The starting design is an antibody Fv set against the bacterial Death on curing protein. Its light chain lies across two target helices and a neighboring loop, while its heavy chain mostly meets that loop and the C-terminal tail. Every structure and binding effect here is inferred by computation, not observed.

Target: MSEPRWLTRLMIDTIHAELIAEHGGAHSLREGGDQLVGSALDRPRNRLAYVPDADIASLTAALLFGLVKNHGYVDGNKRVGFASAATFLLLNGRLLTASEVEAYDAVIAITQDRLTEDGLTGWLRQHTTG

Starting design: VH: QVQLQESGPGLVAPSQSLSITCTVSGFSLTSYVINWVRQPPGKGLEWLGMIDSDDKTYYNSALKSRLSISKDNSKSQVFLKMNSLHTDDTARYYCARNADGFMEYWGQGTTLTVSS VL: DIVLTQSPASLSASVGETVTITCRASGNVSFALAWYQQKQGKSPQLLVYYASILADGVPSRFSGSGSGTQYSLKINSLQPDDFGSYYCQHLYTIPLTFGGGTKLEIK

Predicted structure:
């Protein structure tokens, strides 16, 4: 796989601001939240460094799982996680083939510990075309 | 060079079925997504569905019960089938291939008229 | 399903003017938005992808912008060849719906 196009912190913060504008909630970060968002954003690049043959689904799972679980924002972490995953996939030429309902159910399963990061990788492989 | 060309029956009676073929060249159907889009006369574009490289299909929810998309990779052909035709299905039908997730390559389209 | 609302539905402008067409999504599409141009009797052509990136061969007088639910296509210094219809499309989740279109007529 060629070098992925990476999301920037500005892109993720913009996605968050737009989702708060649409759905309500606090714009702010939690105590230590800046580092938690940054850590989640770094996960895909770090994974590729340790697993050079990681596919785009594995990198996307690292991002999505990290954003949801690290919970760096006060509000909107689930929506930011999914929107960032969709944006990352398309930035790399891949379409997400999940419906809104399927996406919501997957993210809820992450928060309820019913879906592991490896399980999310499998889910993304099944819901990404290209 | 990437090319797509649609072909179909032109004129079909109501309640019958439609089959339109998209013949492609310059790329393999095993590596790319093909979309179907239609446009009624004087109206806008409507996404009908797509078939991916692994033969998975996805449809416009309003039309899902009447649509079927399939392909034959060895013949470089993608098929759109639609049952129970209405006069409202009169449109120009396009196939389009993705480039980097977006529909960059379009066929010229083929016109279907549904009339008694 | 995400619904895209384009405005205006039609627009008349003179050569040399600047025009802006808008596309509003019923839910966030996170930059997963494309713009197409369709000239009378022709197939659609991709103009802009990923909200703001010009497709190959598209003149720099076209530009796309926006984020979240609000997107725009701007055409600076209109040329006679620019008249036709313009459509937005989202690629965020299935189904991949189009906007209703904007017809651009040259005065």

Residues are numbered sequentially along each chain. Each trial makes changes to the parent, the best design so far.

## Trial 1: Heavy-chain 102, light-chain 31

Heavy-chain phenylalanine 102, resting on the target's Leu90, changes to aspartate. Light-chain phenylalanine 31, grazing the target's Thr14, Ile15 and Thr87, changes to proline. Relative to the parent, the variant is predicted to bind far worse. It finds no reliable pose. A charge beside leucine or a stiffened loop could each be responsible.

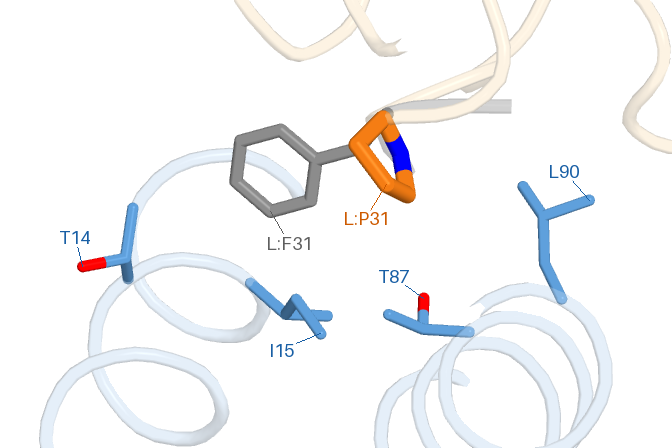
Light-chain phenylalanine 31 (old, gray) to proline (new, orange), with the target's Thr14, Ile15, Thr87 and Leu90 in blue. Dashes in these pictures mark polar contacts in a single prediction; the text follows the consensus of the predictions, so the two can differ.

## Trial 2: Light-chain 28 and 93

Light-chain asparagine 28 changes to threonine, and threonine 93 to isoleucine. The asparagine touches the target's Leu19 and hydrogen-bonds through its backbone to Glu22; the threonine meets the target's Phe82, Ser99 and Glu100. Predicted affinity trails the parent's by a wide margin. With no trustworthy placement, contacts cannot show which change hurts.

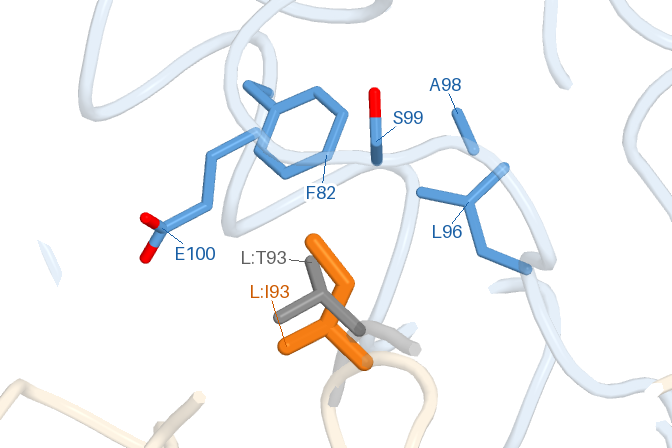
Light-chain threonine 93 to isoleucine, near the target's Phe82, Ser99 and Glu100.

## Trial 3: Heavy-chain 52

Heavy-chain aspartate 52, lying against the target's Thr129, changes to tyrosine. It would seem from the model that this leaves affinity much lower. The binder no longer docks convincingly, perhaps because the ring needs more room than the tail allows.

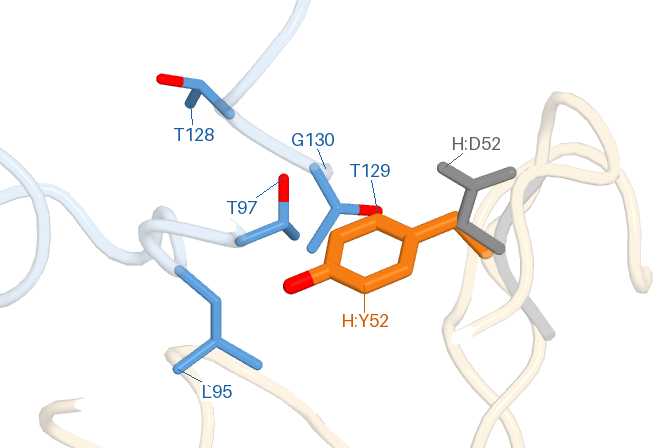
Heavy-chain aspartate 52 to tyrosine, overlaid on the parent's pose beside the target's Thr128, Thr129 and Gly130.

## Trial 4: Heavy-chain 58, light-chain 32 and 94

Heavy-chain tyrosine 58 changes to asparagine, light-chain alanine 32 to tyrosine, and light-chain isoleucine 94 to histidine. The alanine brushes the target's Leu90. The other two rest on the target's Thr97, and the isoleucine also makes a backbone-to-backbone hydrogen bond with its Ala98. Together, the changes greatly loosen predicted binding. The pose becomes uncertain; lost nonpolar cover on Thr97 and crowding near Leu90 are both plausible causes.

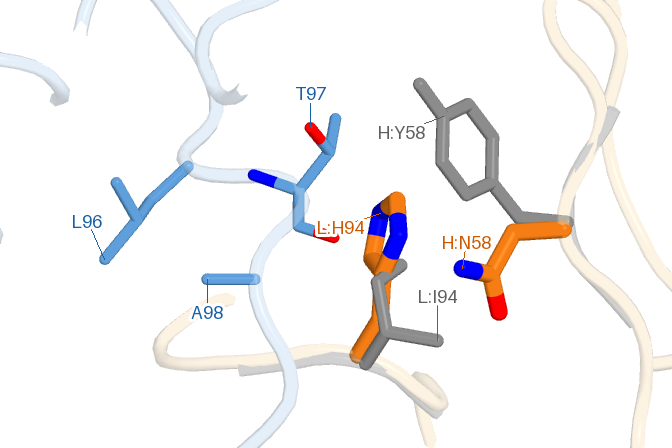
Light-chain isoleucine 94 to histidine and heavy-chain tyrosine 58 to asparagine, overlaid on the parent's pose near the target's Thr97 and Ala98.

## Trial 5: Heavy-chain 100, light-chain 32

Heavy-chain aspartate 100 changes to histidine, and light-chain alanine 32 to proline. Both skim the target's Leu90, the aspartate also its Gly93. Given these changes, modelled binding drops sharply. No dependable pose emerges. Such light contacts explain little, though proline may distort its loop.

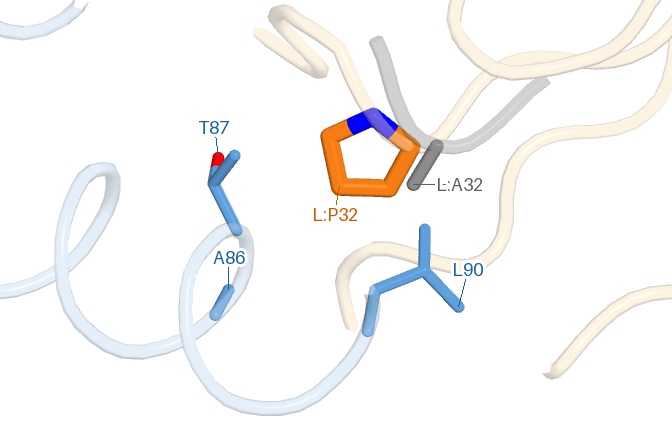
Light-chain alanine 32 to proline, near the target's Ala86, Thr87 and Leu90.

## Trial 6: Heavy-chain 33 and 52

Heavy-chain valine 33 and aspartate 52, both against the target's Thr129, each change to asparagine. The variant is expected to bind much less strongly than the parent. Its placement is unresolved. Losing valine's nonpolar surface may matter, but the changes cannot be separated here.

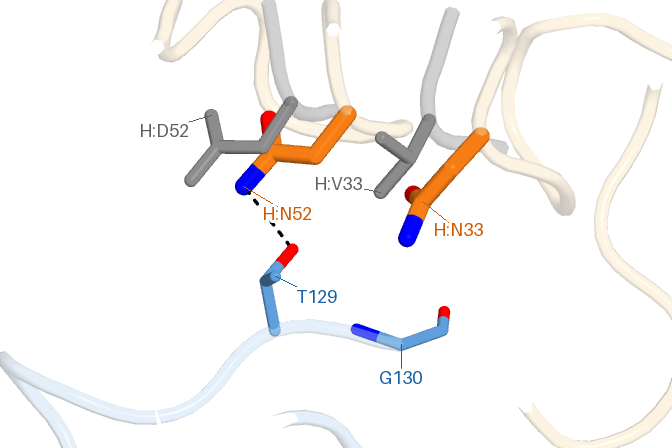
Heavy-chain valine 33 and aspartate 52 to asparagine, beside the target's Thr129 and Gly130.

## Trial 7: Heavy-chain 52, light-chain 94

Heavy-chain aspartate 52, on the target's Thr129, changes to methionine. Light-chain isoleucine 94, on the target's Thr97 and backbone-bonded to Ala98, changes to leucine. The pair is predicted to bind far worse than the parent, and yields no credible pose. Methionine is the bigger chemical departure, putting a long greasy chain beside the polar tail, so it is the likelier cause.

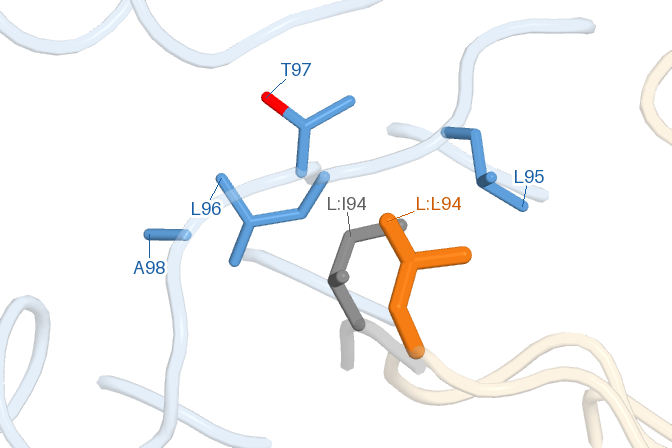
Light-chain isoleucine 94 to leucine, alongside the target's Leu95 through Ala98.

## Trial 8: Heavy-chain 33 and 52, light-chain 93

Heavy-chain valine 33 changes to histidine and aspartate 52 to valine, both at the target's Thr129. Light-chain threonine 93, against the target's Phe82, Ser99 and Glu100, changes to tryptophan. Computed affinity falls far short of the parent's. The model cannot settle on a pose. Tryptophan may be too bulky, though the tail's partners change too.

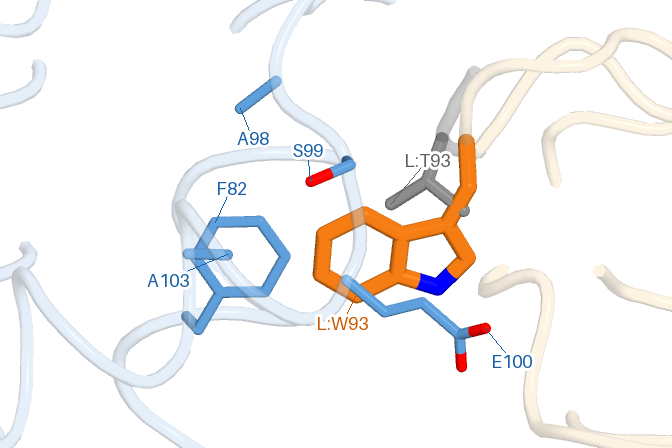
Light-chain threonine 93 to tryptophan, overlaid on the parent's pose near the target's Phe82, Ser99 and Glu100.

## Trial 9: Light-chain 27 and 94

Light-chain glycine 27, just reaching the target's Glu22, changes to isoleucine. Light-chain isoleucine 94, which covers the target's Thr97 and bonds to the Ala98 backbone, changes to threonine. This appears to leave predicted affinity much lower. No clear binding arrangement remains. Lost glycine flexibility or reduced nonpolar surface at 94 could account for it.

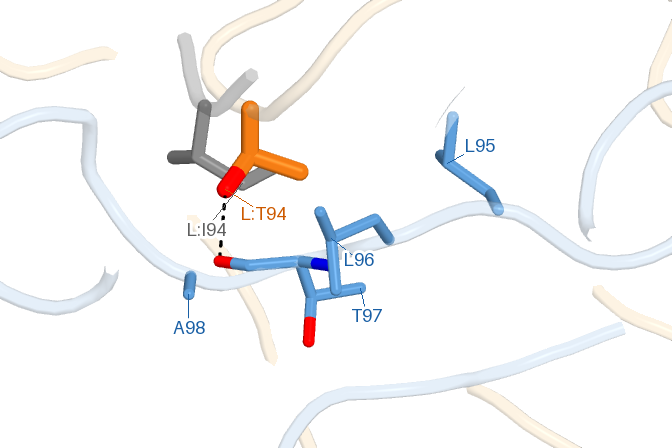
Light-chain isoleucine 94 to threonine, alongside the target's Leu95 through Ala98.

## Trial 10: Heavy-chain 58

Heavy-chain tyrosine 58, resting on the target's Thr97, changes to phenylalanine. Built into the parent, this change tightens predicted binding. The ring stays on Thr97, and the heavy chain gains contacts along the target's tail: Met50 touches Thr129, while Asp52 and Ser53 hydrogen-bond to the Gly130 backbone. Removing the hydroxyl may let the loop settle closer. This variant becomes the parent.

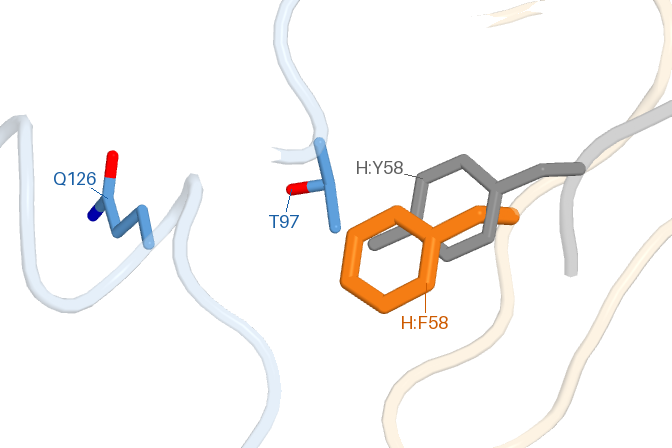
Heavy-chain tyrosine 58 to phenylalanine, with the target's Thr97 and Gln126.

## Trial 11: Heavy-chain 56, light-chain 28 and 93

Heavy-chain lysine 56, now hydrogen-bonded to the target's Thr128 backbone, changes to arginine. Light-chain asparagine 28, at the target's Leu19 and Glu22, changes to histidine. Light-chain threonine 93, at the target's Phe82, Ser99 and Glu100, changes to valine. With these changes, modelled binding rises.

Arginine's broad, donor-rich tip bonds to the target's backbone at Arg125, Gln126 and Thr128. Histidine adds contact with the target's Glu18, while valine keeps Phe82 and Ser99 but leaves Glu100. Heavy-chain Asp52 and light-chain Ser30 gain hydrogen bonds to the target's Thr129 and Thr87, respectively, although the Gly130 bonds and heavy-chain Val33's contact disappear. Any of the three changes could drive the gain, and all carry forward.

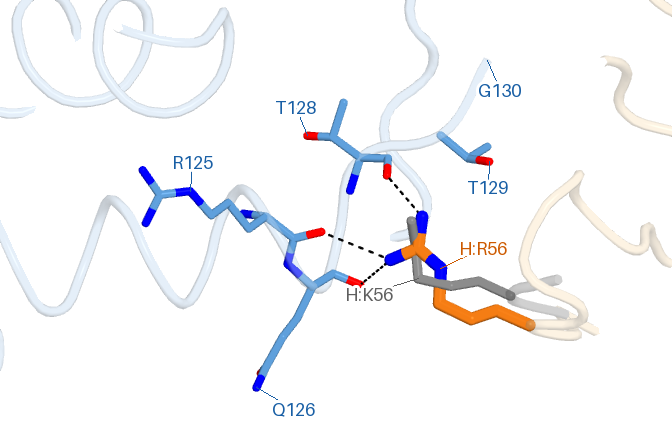
Heavy-chain lysine 56 to arginine, near the target's Arg125, Gln126 and Thr128.

## Trial 12: Light-chain 50 and 94

Light-chain tyrosine 50, on the target's Leu90 and Leu91, changes to valine. Light-chain isoleucine 94, touching the target's Thr97 and Ser99 and backbone-bonded to Ala98, changes to leucine. The variant is predicted to bind more strongly than the parent.

Valine retains both target leucines, and Leu94 keeps Thr97 and Ala98. Light-chain Ser30 and Phe31 gain packing on the target's Ala83 and Ile15, and heavy-chain Val33 returns to Thr129, while some contacts with the target's Arg125, Ser99 and Glu100 lapse. The smaller valine may let the light chain sit closer, though neither change is isolated. Leucine's presence here also points to methionine as the problem in trial 7. Both changes join the parent.

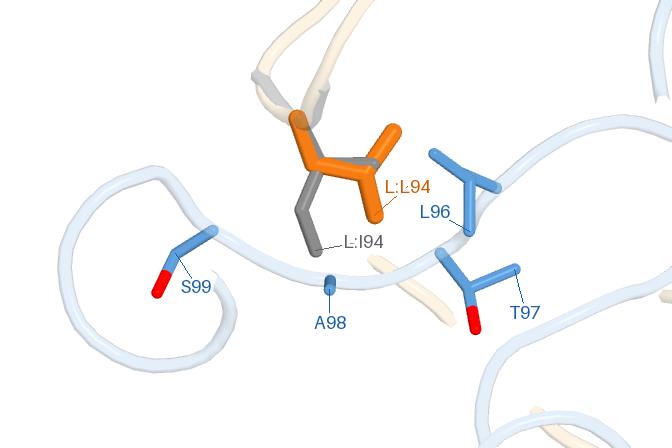
Light-chain isoleucine 94 to leucine, alongside the target's Leu96 through Ser99.

## Trial 13: Light-chain 91

Light-chain leucine 91, nestled against the target's Leu90 and Leu95, changes to glutamate. Relative to the parent, it is expected to bind far worse. Glutamate keeps only Leu95, and light-chain Leu96 loses its own contact there. Burying a charge among leucines is probably costly. The parent stays.

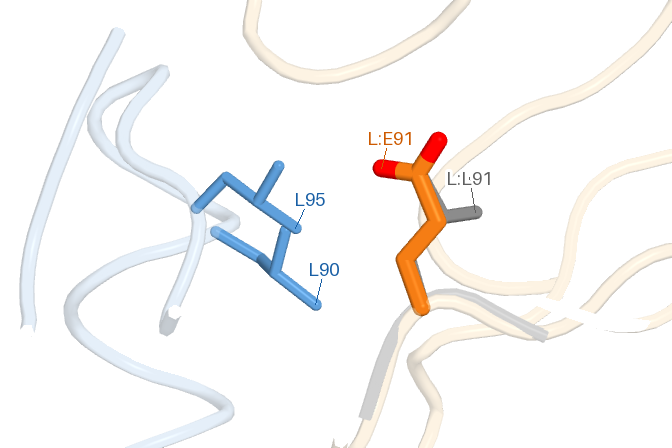
Light-chain leucine 91 to glutamate, with the target's Leu90 and Leu95.

## Trial 14: Heavy-chain 52, light-chain 27

Heavy-chain aspartate 52, hydrogen-bonded to the target's Thr129, changes to asparagine. Light-chain glycine 27, at the fringe of the target's Glu22, changes to arginine. Predicted affinity roughly equals the parent's. Asparagine loses the hydrogen bond, while arginine forms a salt bridge with the target's Glu100. The effects may cancel, or both may be small. Neither change is kept.

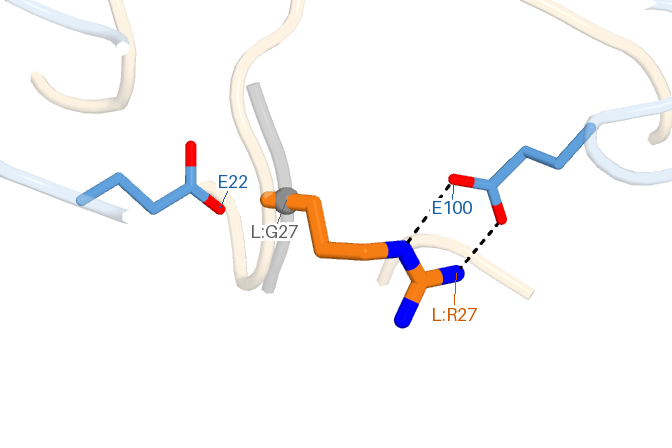
Light-chain glycine 27 to arginine, with the target's Glu22 and Glu100.

## Trial 15: Light-chain 28 and 94

Light-chain histidine 28, now on the target's Ile15 and Leu19 and bonded through its backbone to Glu22, changes to arginine. Light-chain leucine 94, at the target's Thr97 and Ala98, changes to threonine. The model suggests this leaves affinity much lower.

Yet arginine gains a salt bridge to the target's Glu22 and a hydrogen bond to His23, and threonine adds bonds to the Thr97 and Ala98 backbone. These apparently fail to offset the losses: position 28 leaves Ile15, and light-chain Ser30 loses its hydrogen bonds to the target's Ala83 and Thr87. The parent stands.

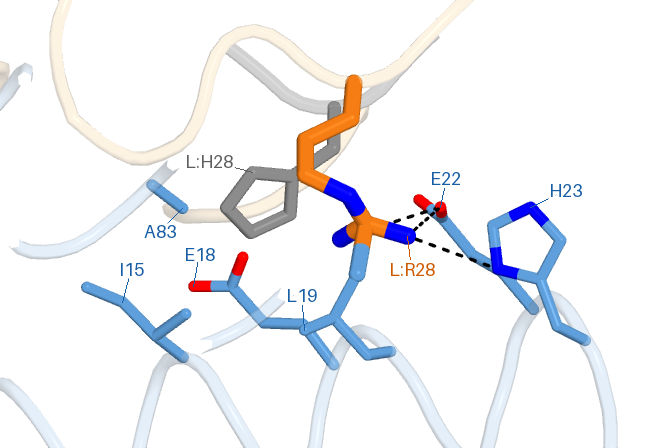
Light-chain histidine 28 to arginine, near the target's Ile15, Leu19, Glu22 and His23.

## Trial 16: Heavy-chain 52 and 56

Heavy-chain aspartate 52, hydrogen-bonded to the target's Thr129, changes to serine. Heavy-chain arginine 56, bonded to the target's backbone at Gln126 and Thr128, changes to tyrosine. Together they loosen computed binding greatly. Serine hardly reaches Thr129 and tyrosine finds no lasting partner, which likely releases the tail. Both changes are dropped.

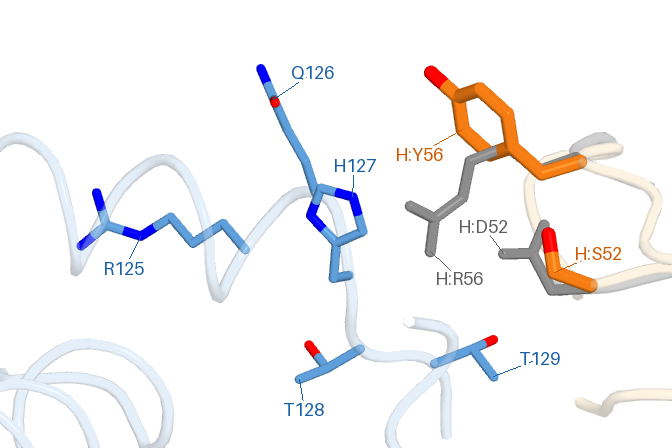
Heavy-chain arginine 56 to tyrosine and aspartate 52 to serine, beside the target's Arg125 through Thr129.

## Trial 17: Light-chain 92

Light-chain tyrosine 92, lying across the target's Phe82, Ala83 and Ala86, changes to serine. Predicted binding drops steeply. Serine only grazes the target's Ala86 and Leu96, and light-chain Ser30 again loses its bonds to Ala83 and Thr87. The ring probably both fills this shallow patch and supports the neighboring loop. The parent is retained.

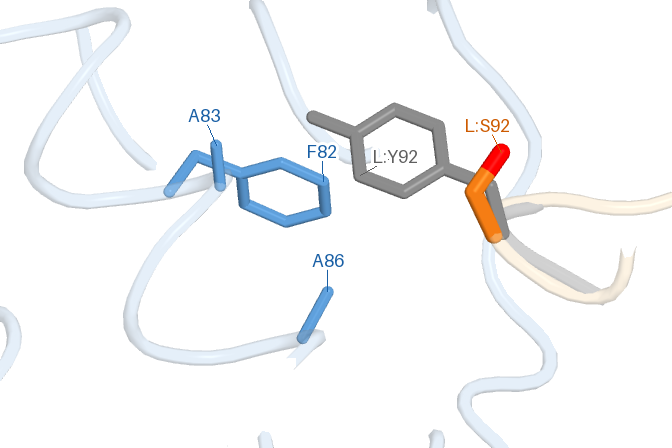
Light-chain tyrosine 92 to serine, with the target's Phe82, Ala83 and Ala86.

## What this target wants

The best design comes from trial 12, with a confidently modelled interface and far better predicted binding than the start. Its changes are heavy-chain Arg56 and Phe58, and light-chain His28, Val50, Val93 and Leu94.

Final design: VH: QVQLQESGPGLVAPSQSLSITCTVSGFSLTSYVINWVRQPPGKGLEWLGMIDSDDRTFYNSALKSRLSISKDNSKSQVFLKMNSLHTDDTARYYCARNADGFMEYWGQGTTLTVSS VL: DIVLTQSPASLSASVGETVTITCRASGHVSFALAWYQQKQGKSPQLLVYVASILADGVPSRFSGSGSGTQYSLKINSLQPDDFGSYYCQHLYVLPLTFGGGTKLEIK

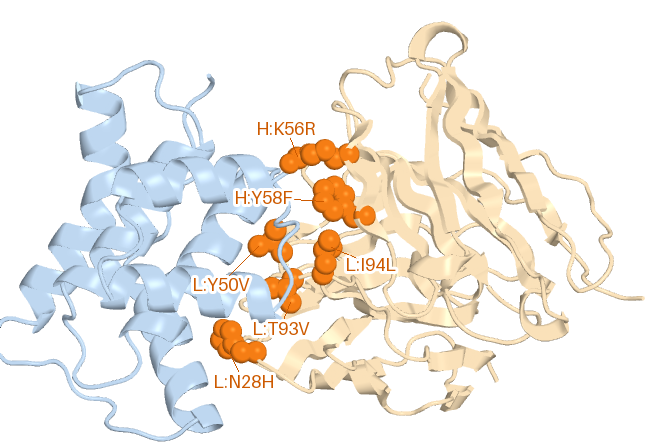
The final complex, with the target pale blue, the binder pale orange and the changed side chains as orange spheres.

The predictions favor a nonpolar center. Light-chain Leu91 covers the target's Leu90 and Leu95, and light-chain Tyr92 spans Phe82, Ala83 and Ala86; a charge at the first or a small residue at the second is costly even alone. Around them, light-chain Val50 and heavy-chain Phe102 meet the target's Leu90, and light-chain Val93 meets Phe82. The target's Thr97 suits heavy-chain Phe58 and light-chain Leu94, whose backbone pairs with Ala98.

At the edges, the predictions favor well-placed hydrogen bonds: heavy-chain Arg56 and Asp52 to the target's tail, and light-chain Ser30 to Ala83 and Thr87. Light-chain His28 combines a backbone bond to the target's Glu22 with packing on Ile15 and Leu19.

They disfavor a large ring at heavy-chain 52 and, less certainly because other changes came along, proline at light-chain 31 or 32 and polar residues at light-chain 94. Neither variant that adds a peripheral salt bridge improves predicted binding, so preserving the central packing appears to matter more.